Improving a nanobody against a PilZ domain, one swap at a time

The target is a PilZ domain-containing protein from Stutzerimonas, and the sequence shown may be only one domain of it. PilZ domains are best known as sensors of the bacterial signal cyclic di-GMP.

Target sequence: MSDERRQQQRLPIPVTLEVFDASSGERLGRVVDLSLGGFMLLSEQPQTEGAHRCRITRIPPSVGLEELILGTECLWSRAGADDRHHWSGFHFDDLDEAQHLHLQALLECFSHTP

The binder is a nanobody, a single antibody domain that reaches its target mainly through three loops, CDR1, CDR2 and CDR3.

Starting binder sequence: QVQLVESGGGLVQSGDSLRLSCTASGRLSELALVGWYRQAPGKRRELVADIFRGGITHYADSVKGRFTISRDNTKDTVYLQMNSLKPEDTAVYYCNAIRLYSSTDYWGKGTQVTVSS

Modelled complex:
């Protein structure tokens, strides 16, 4: 029987994952939505559309991974209503097998969050 | 193609309340970010409140404390509760949404709110 009840879904994340630009080392913001296809970032400055190499940190120790570095594309960025925060949508580039497994482990760590 | 339909506008007096509704033709849960914009005659359209599908909200300083944005996925509807209305809140109010993996916005046709002194 197909295991259609195993879910790959966006998680409300109780742990704050932080994102840095892997090239410059600058903090971009925090993850507010995560899936196998990408993530949504909340930041204090706009993000440039296009390619970004992102370093995702503050990963829970139970995952066994200190950080995850992924190629991404920022598809959109817009100011929030308070004109201080910015929303951005990021799409993951093609993941190699190890990256895919690490991302799955991160998502499974949060799959039980209500 | 997502369609957004606003309702709940009208003519009220200063100090009154109104609740606007924005109903999505598709599933609201697939829309990453929904915002209420307003445009008064001769002015630029401004974002007054937004809500992320995970529940985070932001407000323009001019409405903070008076307006509350909320969502109900079972009705595919986002609400804007507007309290303590002022004449300067008079505008056409538009609902806007964006999908997570698309840069294309969806806009409603707007609903008029008029606040008399």
């Amino acid at each position: 029987m197909s295991d259609e009840r195993r879910q790959q879904q966006r998680l409300p994340i109780p742990v704050t994952l932080e994102v840095f630009d892997a090239s410059s080392g600058e903090r971009l913001g925090r993850v507010v939505d995560l899936s196998l296809g990408g993530f949504m970032l909340l930041s204090e400055q706009p993000q440039t559309e296009g390619a970004h190499r992102c370093r995702i940190t503050r990963i829970p120790p139970s995952v066994g991974l200190e950080e995850l570095i992924l190629g991404t594309e920022c598809l959109w960025s817009r100011a929030g209503a308070d004109d201080r925060h910015h929303w951005s949508g990021f799409h993951f580039d093609d993941l190699d097998e190890a990256q895919h497994l690490h991302l799955q482990a991160l998502l499974e760590c949060f799959s039980h969050t209500p | 193609q997502v369609q957004l339909v606003e309702s709940g506008g009208g003519l009220v007096q200063s100090g009154d309340s109104l609740r606007l509704s924005c109903t999505a033709s598709g599933r609201l849960s697939e829309l990453a970010l929904v915002g209420w914009y307003r445009q008064a005659p001769g002015k630029r359209r401004e974002l007054v409140a937004d809500i992320f599908r995970g529940g985070i909200t932001h407000y323009a300083d001019s409405v903070k404390g008076r307006f509350t944005i909320s969502r109900d996925n079972t009705k595919d509807t986002v609400y804007l509760q507007m309290n303590s209305l002022k004449p300067e809140d008079t505008a056409v109010y538009y609902c806007n949404a964006i999908r997570l993996y698309s840069s294309t916005d969806y806009w409603g046709k707007g609903t008029q709110v008029t606040v008399s002194s």

Residues are numbered sequentially along each chain as shown, not by an antibody scheme. Everything said here about structure or binding comes from computation; none of it has been measured in a laboratory.

The modelled site is a mixed surface. Target W76, R78 and W87 lie on strands and offer broad aromatic faces beside a positive charge. Target V32 and M40 add greasy surface, D33 adds a negative charge, and the loop around G80, A81 and D82 exposes backbone that can hydrogen-bond. At the start, binder L33 in CDR1 packs against M40, R78 and W87. CDR2 covers W87 and the A81 loop, while CDR3 runs along W76, R78 and the stretch from S35 to M40. Each round below makes one swap in the current best design, called the baseline, and compares the result with it.

1. The first round makes the swap D50→H in CDR2. The variant is expected to be a far weaker binder, so the baseline stays as it is. In the baseline, the D50 side chain hydrogen-bonds to the backbone of target A81 and also to W87. With histidine, the model settles on no binding arrangement that can be trusted, so there are no new contacts to read. A likely reason is that histidine is bulkier and lacks aspartate's full negative charge.

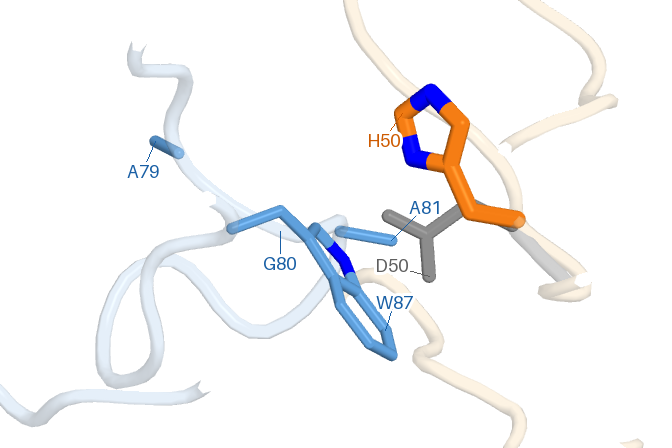
Binder D50→H, with the variant laid onto the earlier pose, near target A79, G80, A81 and W87; old side chain gray, new one orange, target residues blue. Only one of the repeated predictions is pictured each time, with dashes for its possible hydrogen bonds; the text goes by what most predictions agree on, which may be fewer bonds.

2. This round makes the swap D105→Y, near the end of CDR3. Predicted affinity decreases, and D105 is kept. The aspartate forms a salt bridge with target R78. Tyrosine still reaches R78 but only packs against it. The loss of a negative charge facing a positive one plausibly accounts for the drop.

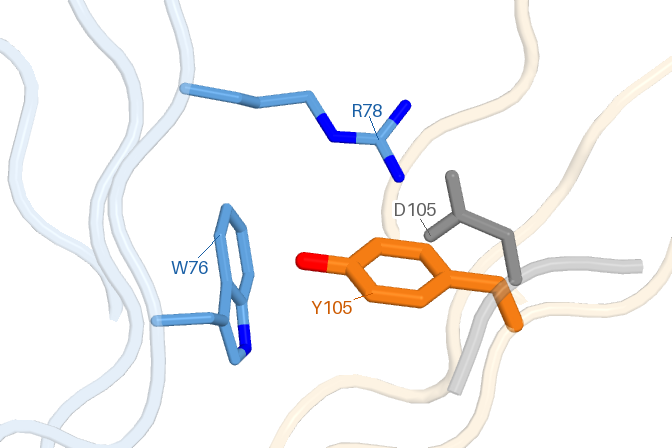
Binder D105→Y beside target W76 and R78.

3. Here the swap is L33→Y in CDR1. The modelled interaction gets much weaker, and the baseline is unchanged. L33 sits against target M40, R78 and W87, a largely greasy setting. For the tyrosine variant the model gives no reliable placement on the target, so its contacts cannot be compared. Tyrosine is larger and carries a polar hydroxyl, and either feature may be hard to accommodate here.

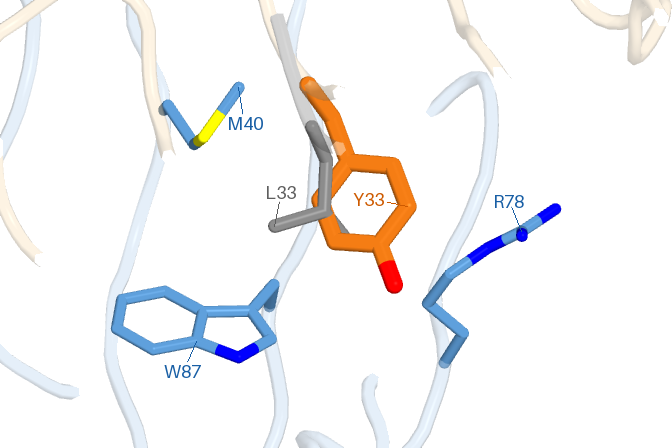
Binder L33→Y near target M40, R78 and W87.

4. The swap in this round is S103→N in CDR3. Predicted affinity stays about the same, and the serine is retained. Both residues lie at the edge of the interface, making only glancing contact with target L75 and W76. Asparagine is somewhat larger but equally polar and finds no new partner, which fits the flat result.

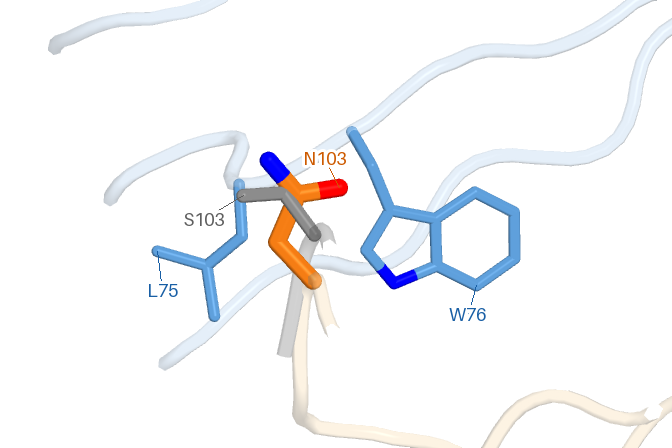
Binder S103→N near target L75 and W76.

5. Next comes Y101→L in CDR3. The variant is computed to be favorable, a plain gain, and L101 is carried forward in the new baseline. The tyrosine's side chain hydrogen-bonds to target S35 and to the backbone of G38, and it packs on G37 and G38. Leucine gives up both hydrogen bonds and packs instead on G37 and H91, while neighboring L100 now also packs on target F39. The gain suggests that a compact greasy side chain suits this spot better than a polar aromatic one, despite the lost bonds.

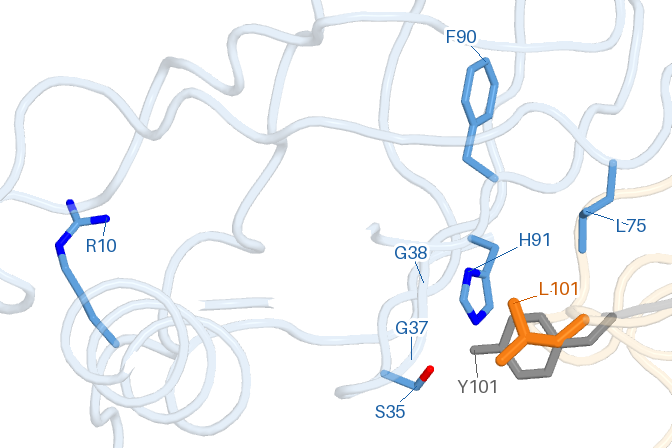
Binder Y101→L near target S35, G37, G38, F90 and H91.

6. The swap is now A32→G in CDR1. It is computed to be unfavorable, and A32 stays. The alanine only grazes target M40, and glycine loses even that steady contact. Elsewhere, I56 packs on target V32, and binder K64 no longer sits near the like-charged target R84; neither change would be expected to hurt. The contacts therefore explain little, though glycine's extra flexibility may loosen the loop.

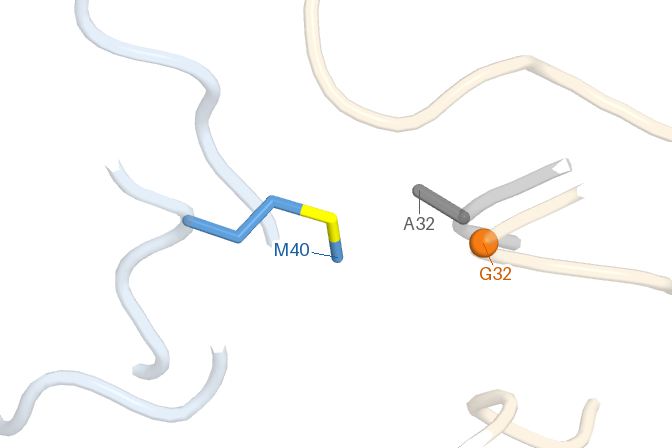
Binder A32→G near target M40.

7. This round makes the swap H58→F in CDR2. The variant is expected to be a stronger binder, and F58 joins L101 in the baseline. The histidine packs on target A81, D82, H85 and W87. Phenylalanine keeps all four contacts and adds L42, and binder K64 is no longer close to the like charge of target R84. A larger, fully nonpolar ring probably fills this mostly greasy pocket better.

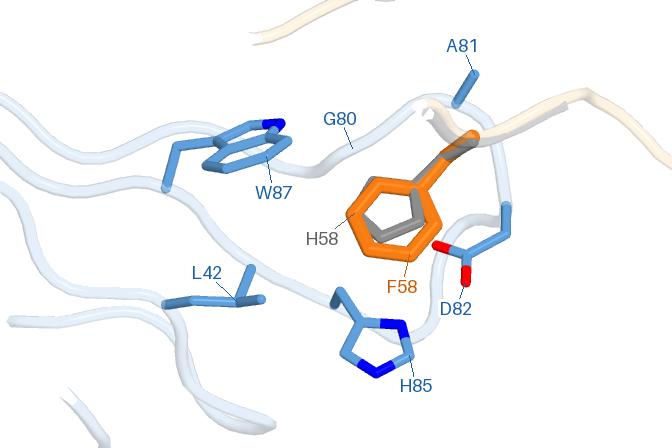
Binder H58→F near target L42, G80, A81, D82, H85 and W87.

8. Position 50 returns with the swap D50→F in CDR2. Predicted affinity falls by a large margin, and D50 remains. In this baseline the aspartate packs on target G80 and A81 as well as hydrogen-bonding to the A81 backbone and to W87. With phenylalanine, the model again commits to no dependable arrangement. Phenylalanine cannot make side-chain hydrogen bonds, so both of those interactions would have to go.

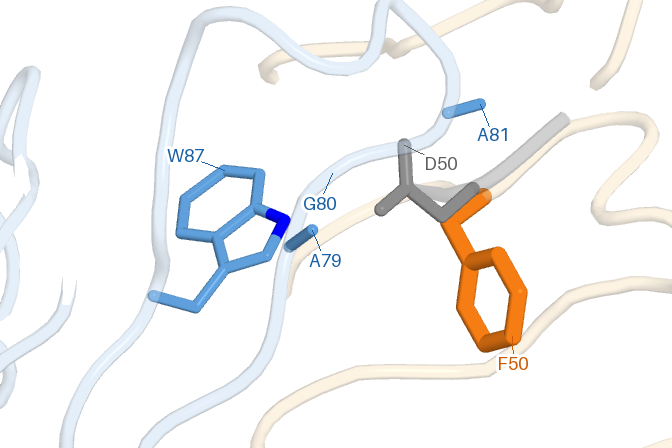
Binder D50→F, with the variant laid onto the earlier pose, near target A79, G80, A81 and W87.

9. The swap here is N96→Y in CDR3. The modelled interaction gets weaker, and N96 is kept. The asparagine hydrogen-bonds to target R78. Tyrosine could in principle form hydrogen bonds too, yet it holds no steady contact with the target. Its much larger side chain may simply not fit where the small amide does.

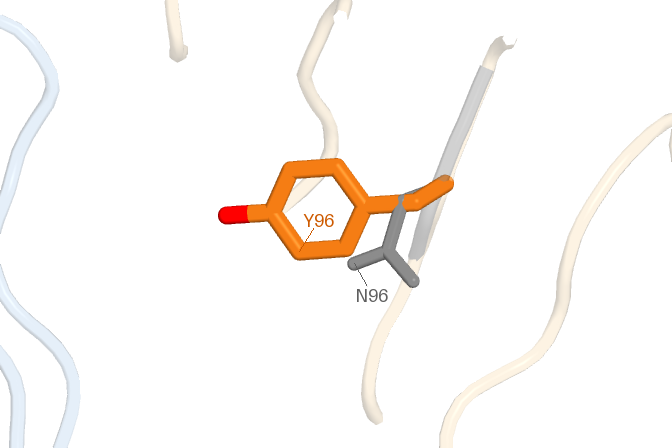
Binder N96→Y, with the old binder laid onto the new pose; no target residue is close enough to be drawn.

10. Position 101 is revisited with the swap L101→R in CDR3. The variant is expected to be a weaker binder, and the leucine stays. L101 packs on target G37 and H91, whereas arginine keeps G37 and loses H91. No listed contact gives the new positive charge a partner, which may be why the long, charged side chain pays off less than leucine.

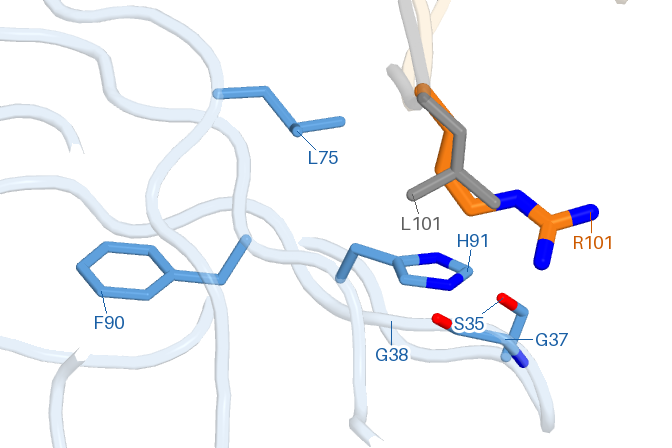
Binder L101→R near target S35, G37, G38, F90 and H91.

11. The swap is Y59→F, at the end of CDR2. It is computed to be neutral, leaving the baseline as it was. Tyrosine and phenylalanine alike only skim target A81 and D82. They differ by a single hydroxyl, and since that group makes no listed contact with the target, its removal would be expected to matter little.

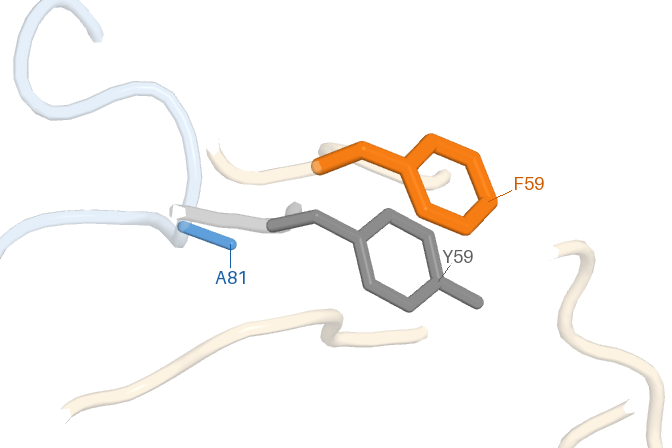
Binder Y59→F near target A81.

12. Another swap at position 50 follows, D50→N in CDR2. It is computed to be strongly unfavorable, and D50 stays once more. Asparagine is nearly the same size as aspartate but has no charge. It merely brushes target A79, G80, A81 and W87, without the hydrogen bonds to the A81 backbone and W87, and the bond between binder N96 and target R78 disappears as well. Since shape barely changes, the lost negative charge is the likeliest cause.

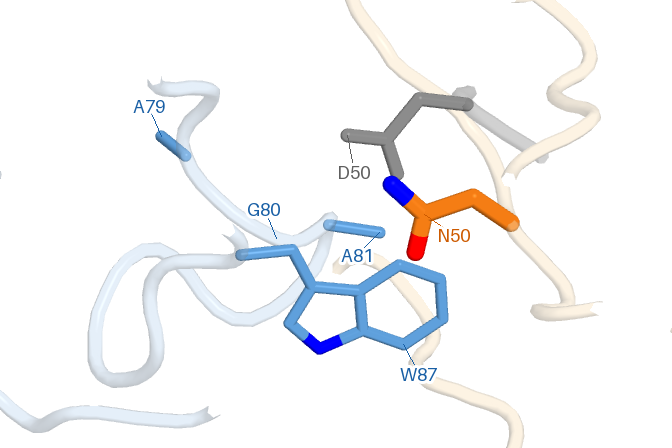
Binder D50→N near target A79, G80, A81 and W87.

13. This round makes the swap S102→T in CDR3. Predicted affinity is essentially unchanged, and the serine remains. S102 lightly touches target L75 and W76. In the variant, the backbone of T102 hydrogen-bonds to W76, yet this extra bond brings no predicted benefit, and the contacts do not say why.

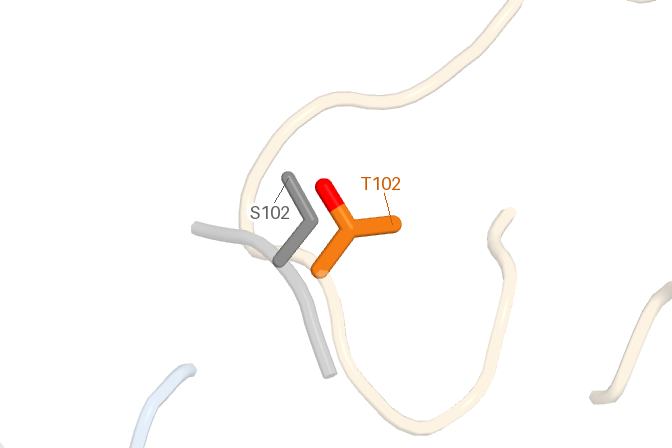
Binder S102→T; no target residue is close enough to be drawn.

14. The swap is F52→N in CDR2. Predicted affinity increases, and N52 is carried forward alongside L101 and F58. The phenylalanine packs on target V32, D33, M40 and W87. Asparagine covers less, keeping M40 and W87, but its side chain hydrogen-bonds to the backbone of V32, and binder D50 now packs on W87 too. A plausible reading is that a small polar side chain that satisfies exposed backbone is worth more here than a large greasy one.

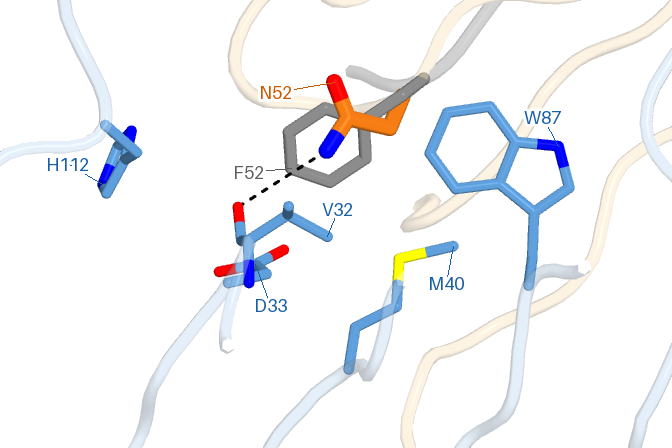
Binder F52→N near target V32, D33, M40 and W87.

15. Next is R53→D in CDR2, a reversal of charge. The modelled interaction is about as strong as before, and R53 is retained. The arginine forms a salt bridge with target D33, while the new aspartate sits close to that same residue with a like charge. Charge alone would forecast a loss, so the contacts do not explain this result. The salt bridge may contribute little to the prediction.

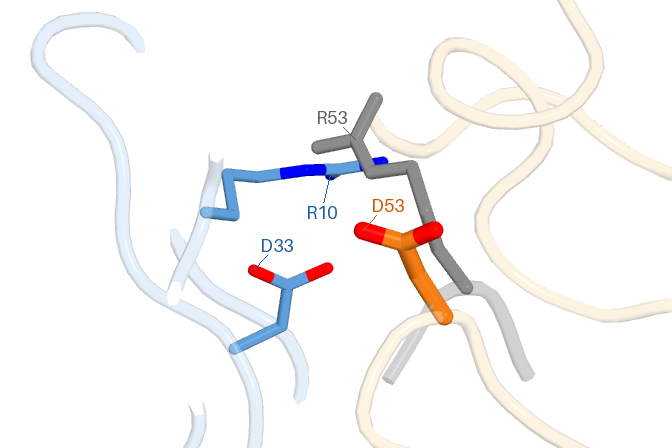
Binder R53→D near target R10 and D33.

16. The swap is G54→A in CDR2. The variant is expected to bind about as well as the baseline, which does not change. G54 just reaches target P114, and A54 just reaches V32 instead. One added methyl group at the rim trades one faint contact for another, in keeping with the neutral result.

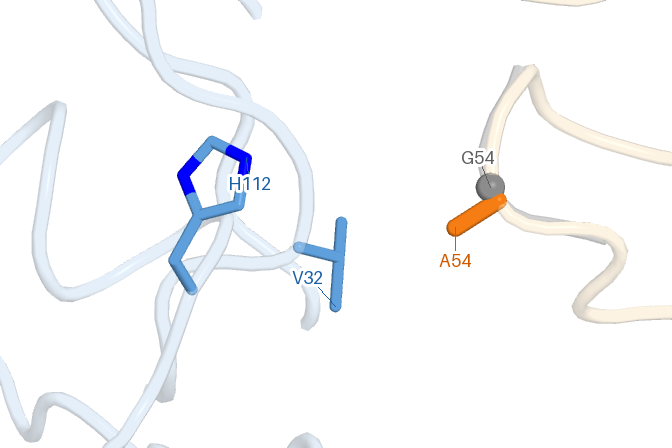
Binder G54→A near target V32 and H112.

17. Position 101 comes up again with L101→P in CDR3. Predicted affinity drops steeply, and L101 stays. The leucine's packing on target G37 and H91 vanishes, and proline holds no steady contact. Losses spread further: L33 no longer packs on R78, A60 loses its backbone-to-backbone hydrogen bond with A81, and the backbone of R99 loses its bond to W76. S103 gains packing on W76. Proline is greasy but rigid, so it probably forces the loop into a different shape.

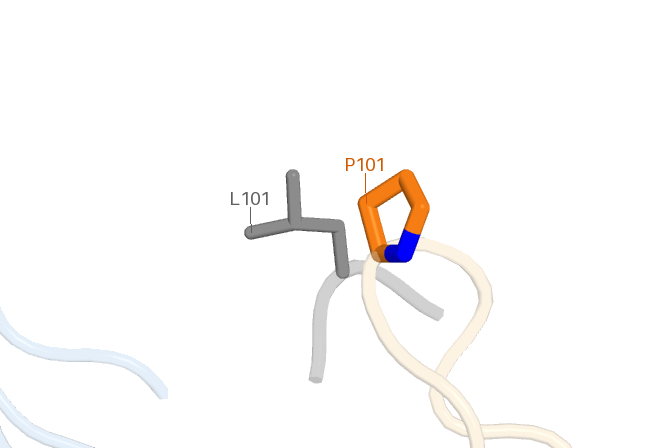
Binder L101→P, with the old binder laid onto the new pose; no target residue is close enough to be drawn.

18. The swap D105→Y in CDR3 is made again, now in a baseline carrying L101, F58 and N52. This time predicted affinity is about the same, and D105 is kept. As before, a salt bridge with target R78 gives way to packing on it. Here, though, binder Y37 gains a hydrogen bond to R78, while the backbone of R99 loses its bond to W76. The new bond may offset the lost charge pairing, but the background differs by three swaps, so the cause of the changed outcome is not isolated.

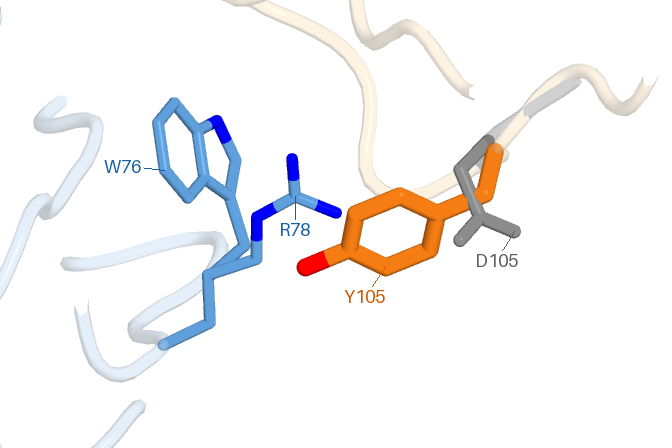
Binder D105→Y beside target W76 and R78.

The best design overall carries three swaps relative to the start, Y101→L, H58→F and F52→N, and is predicted to bind far more strongly than the starting nanobody.

Best binder sequence: QVQLVESGGGLVQSGDSLRLSCTASGRLSELALVGWYRQAPGKRRELVADINRGGITFYADSVKGRFTISRDNTKDTVYLQMNSLKPEDTAVYYCNAIRLLSSTDYWGKGTQVTVSS

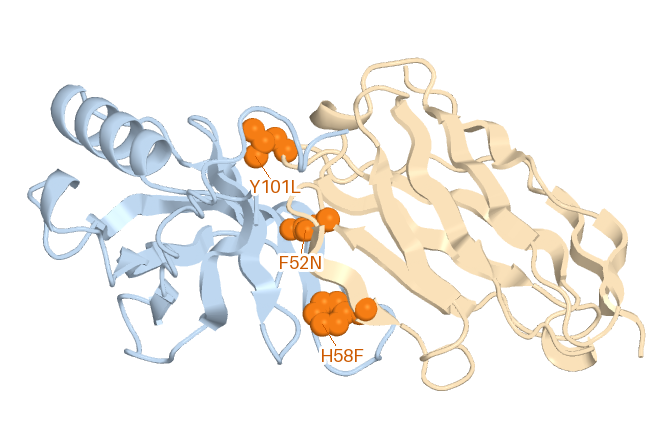
The whole complex, with the target in pale blue, the binder in pale orange, and the side chains that differ from the start shown as orange spheres.

What does this target want from a binder? The predictions favor a negative charge at position 50, facing the backbone of target A81 and the side chain of W87. Histidine, phenylalanine and asparagine all fare far worse there, so neither similar size nor greasy bulk makes up for aspartate. They also favor leucine at position 33, against M40, R78 and W87, although tyrosine is the only alternative tried.

Around this core, the right side chain depends on the local surface. Position 58 favors a nonpolar aromatic ring, with phenylalanine ahead of histidine over L42, A81, H85 and W87. Position 52 favors small and polar, with asparagine ahead of phenylalanine beside the V32 backbone. Position 101 favors compact, flexible and greasy: leucine is ahead of tyrosine and arginine, and far ahead of proline. Greasiness alone is therefore not enough there.

Near R78, a small asparagine at position 96 is preferred to tyrosine. Aspartate at 105 is a reasonable default, but its advantage over tyrosine appears only in the starting background. In CDR1, alanine at 32 is preferred to glycine, for reasons the contacts leave unclear.

The swaps tried at 53, 54, 59, 102 and 103 change little, so these positions may be free to serve other needs. Other residues, including L47, I56, I98 and L100, make contacts in the model but were never varied, so their importance remains untested. The main things to avoid, according to the predictions, are replacing D50, putting proline or a charge at 101, and assuming that an added contact always means tighter binding.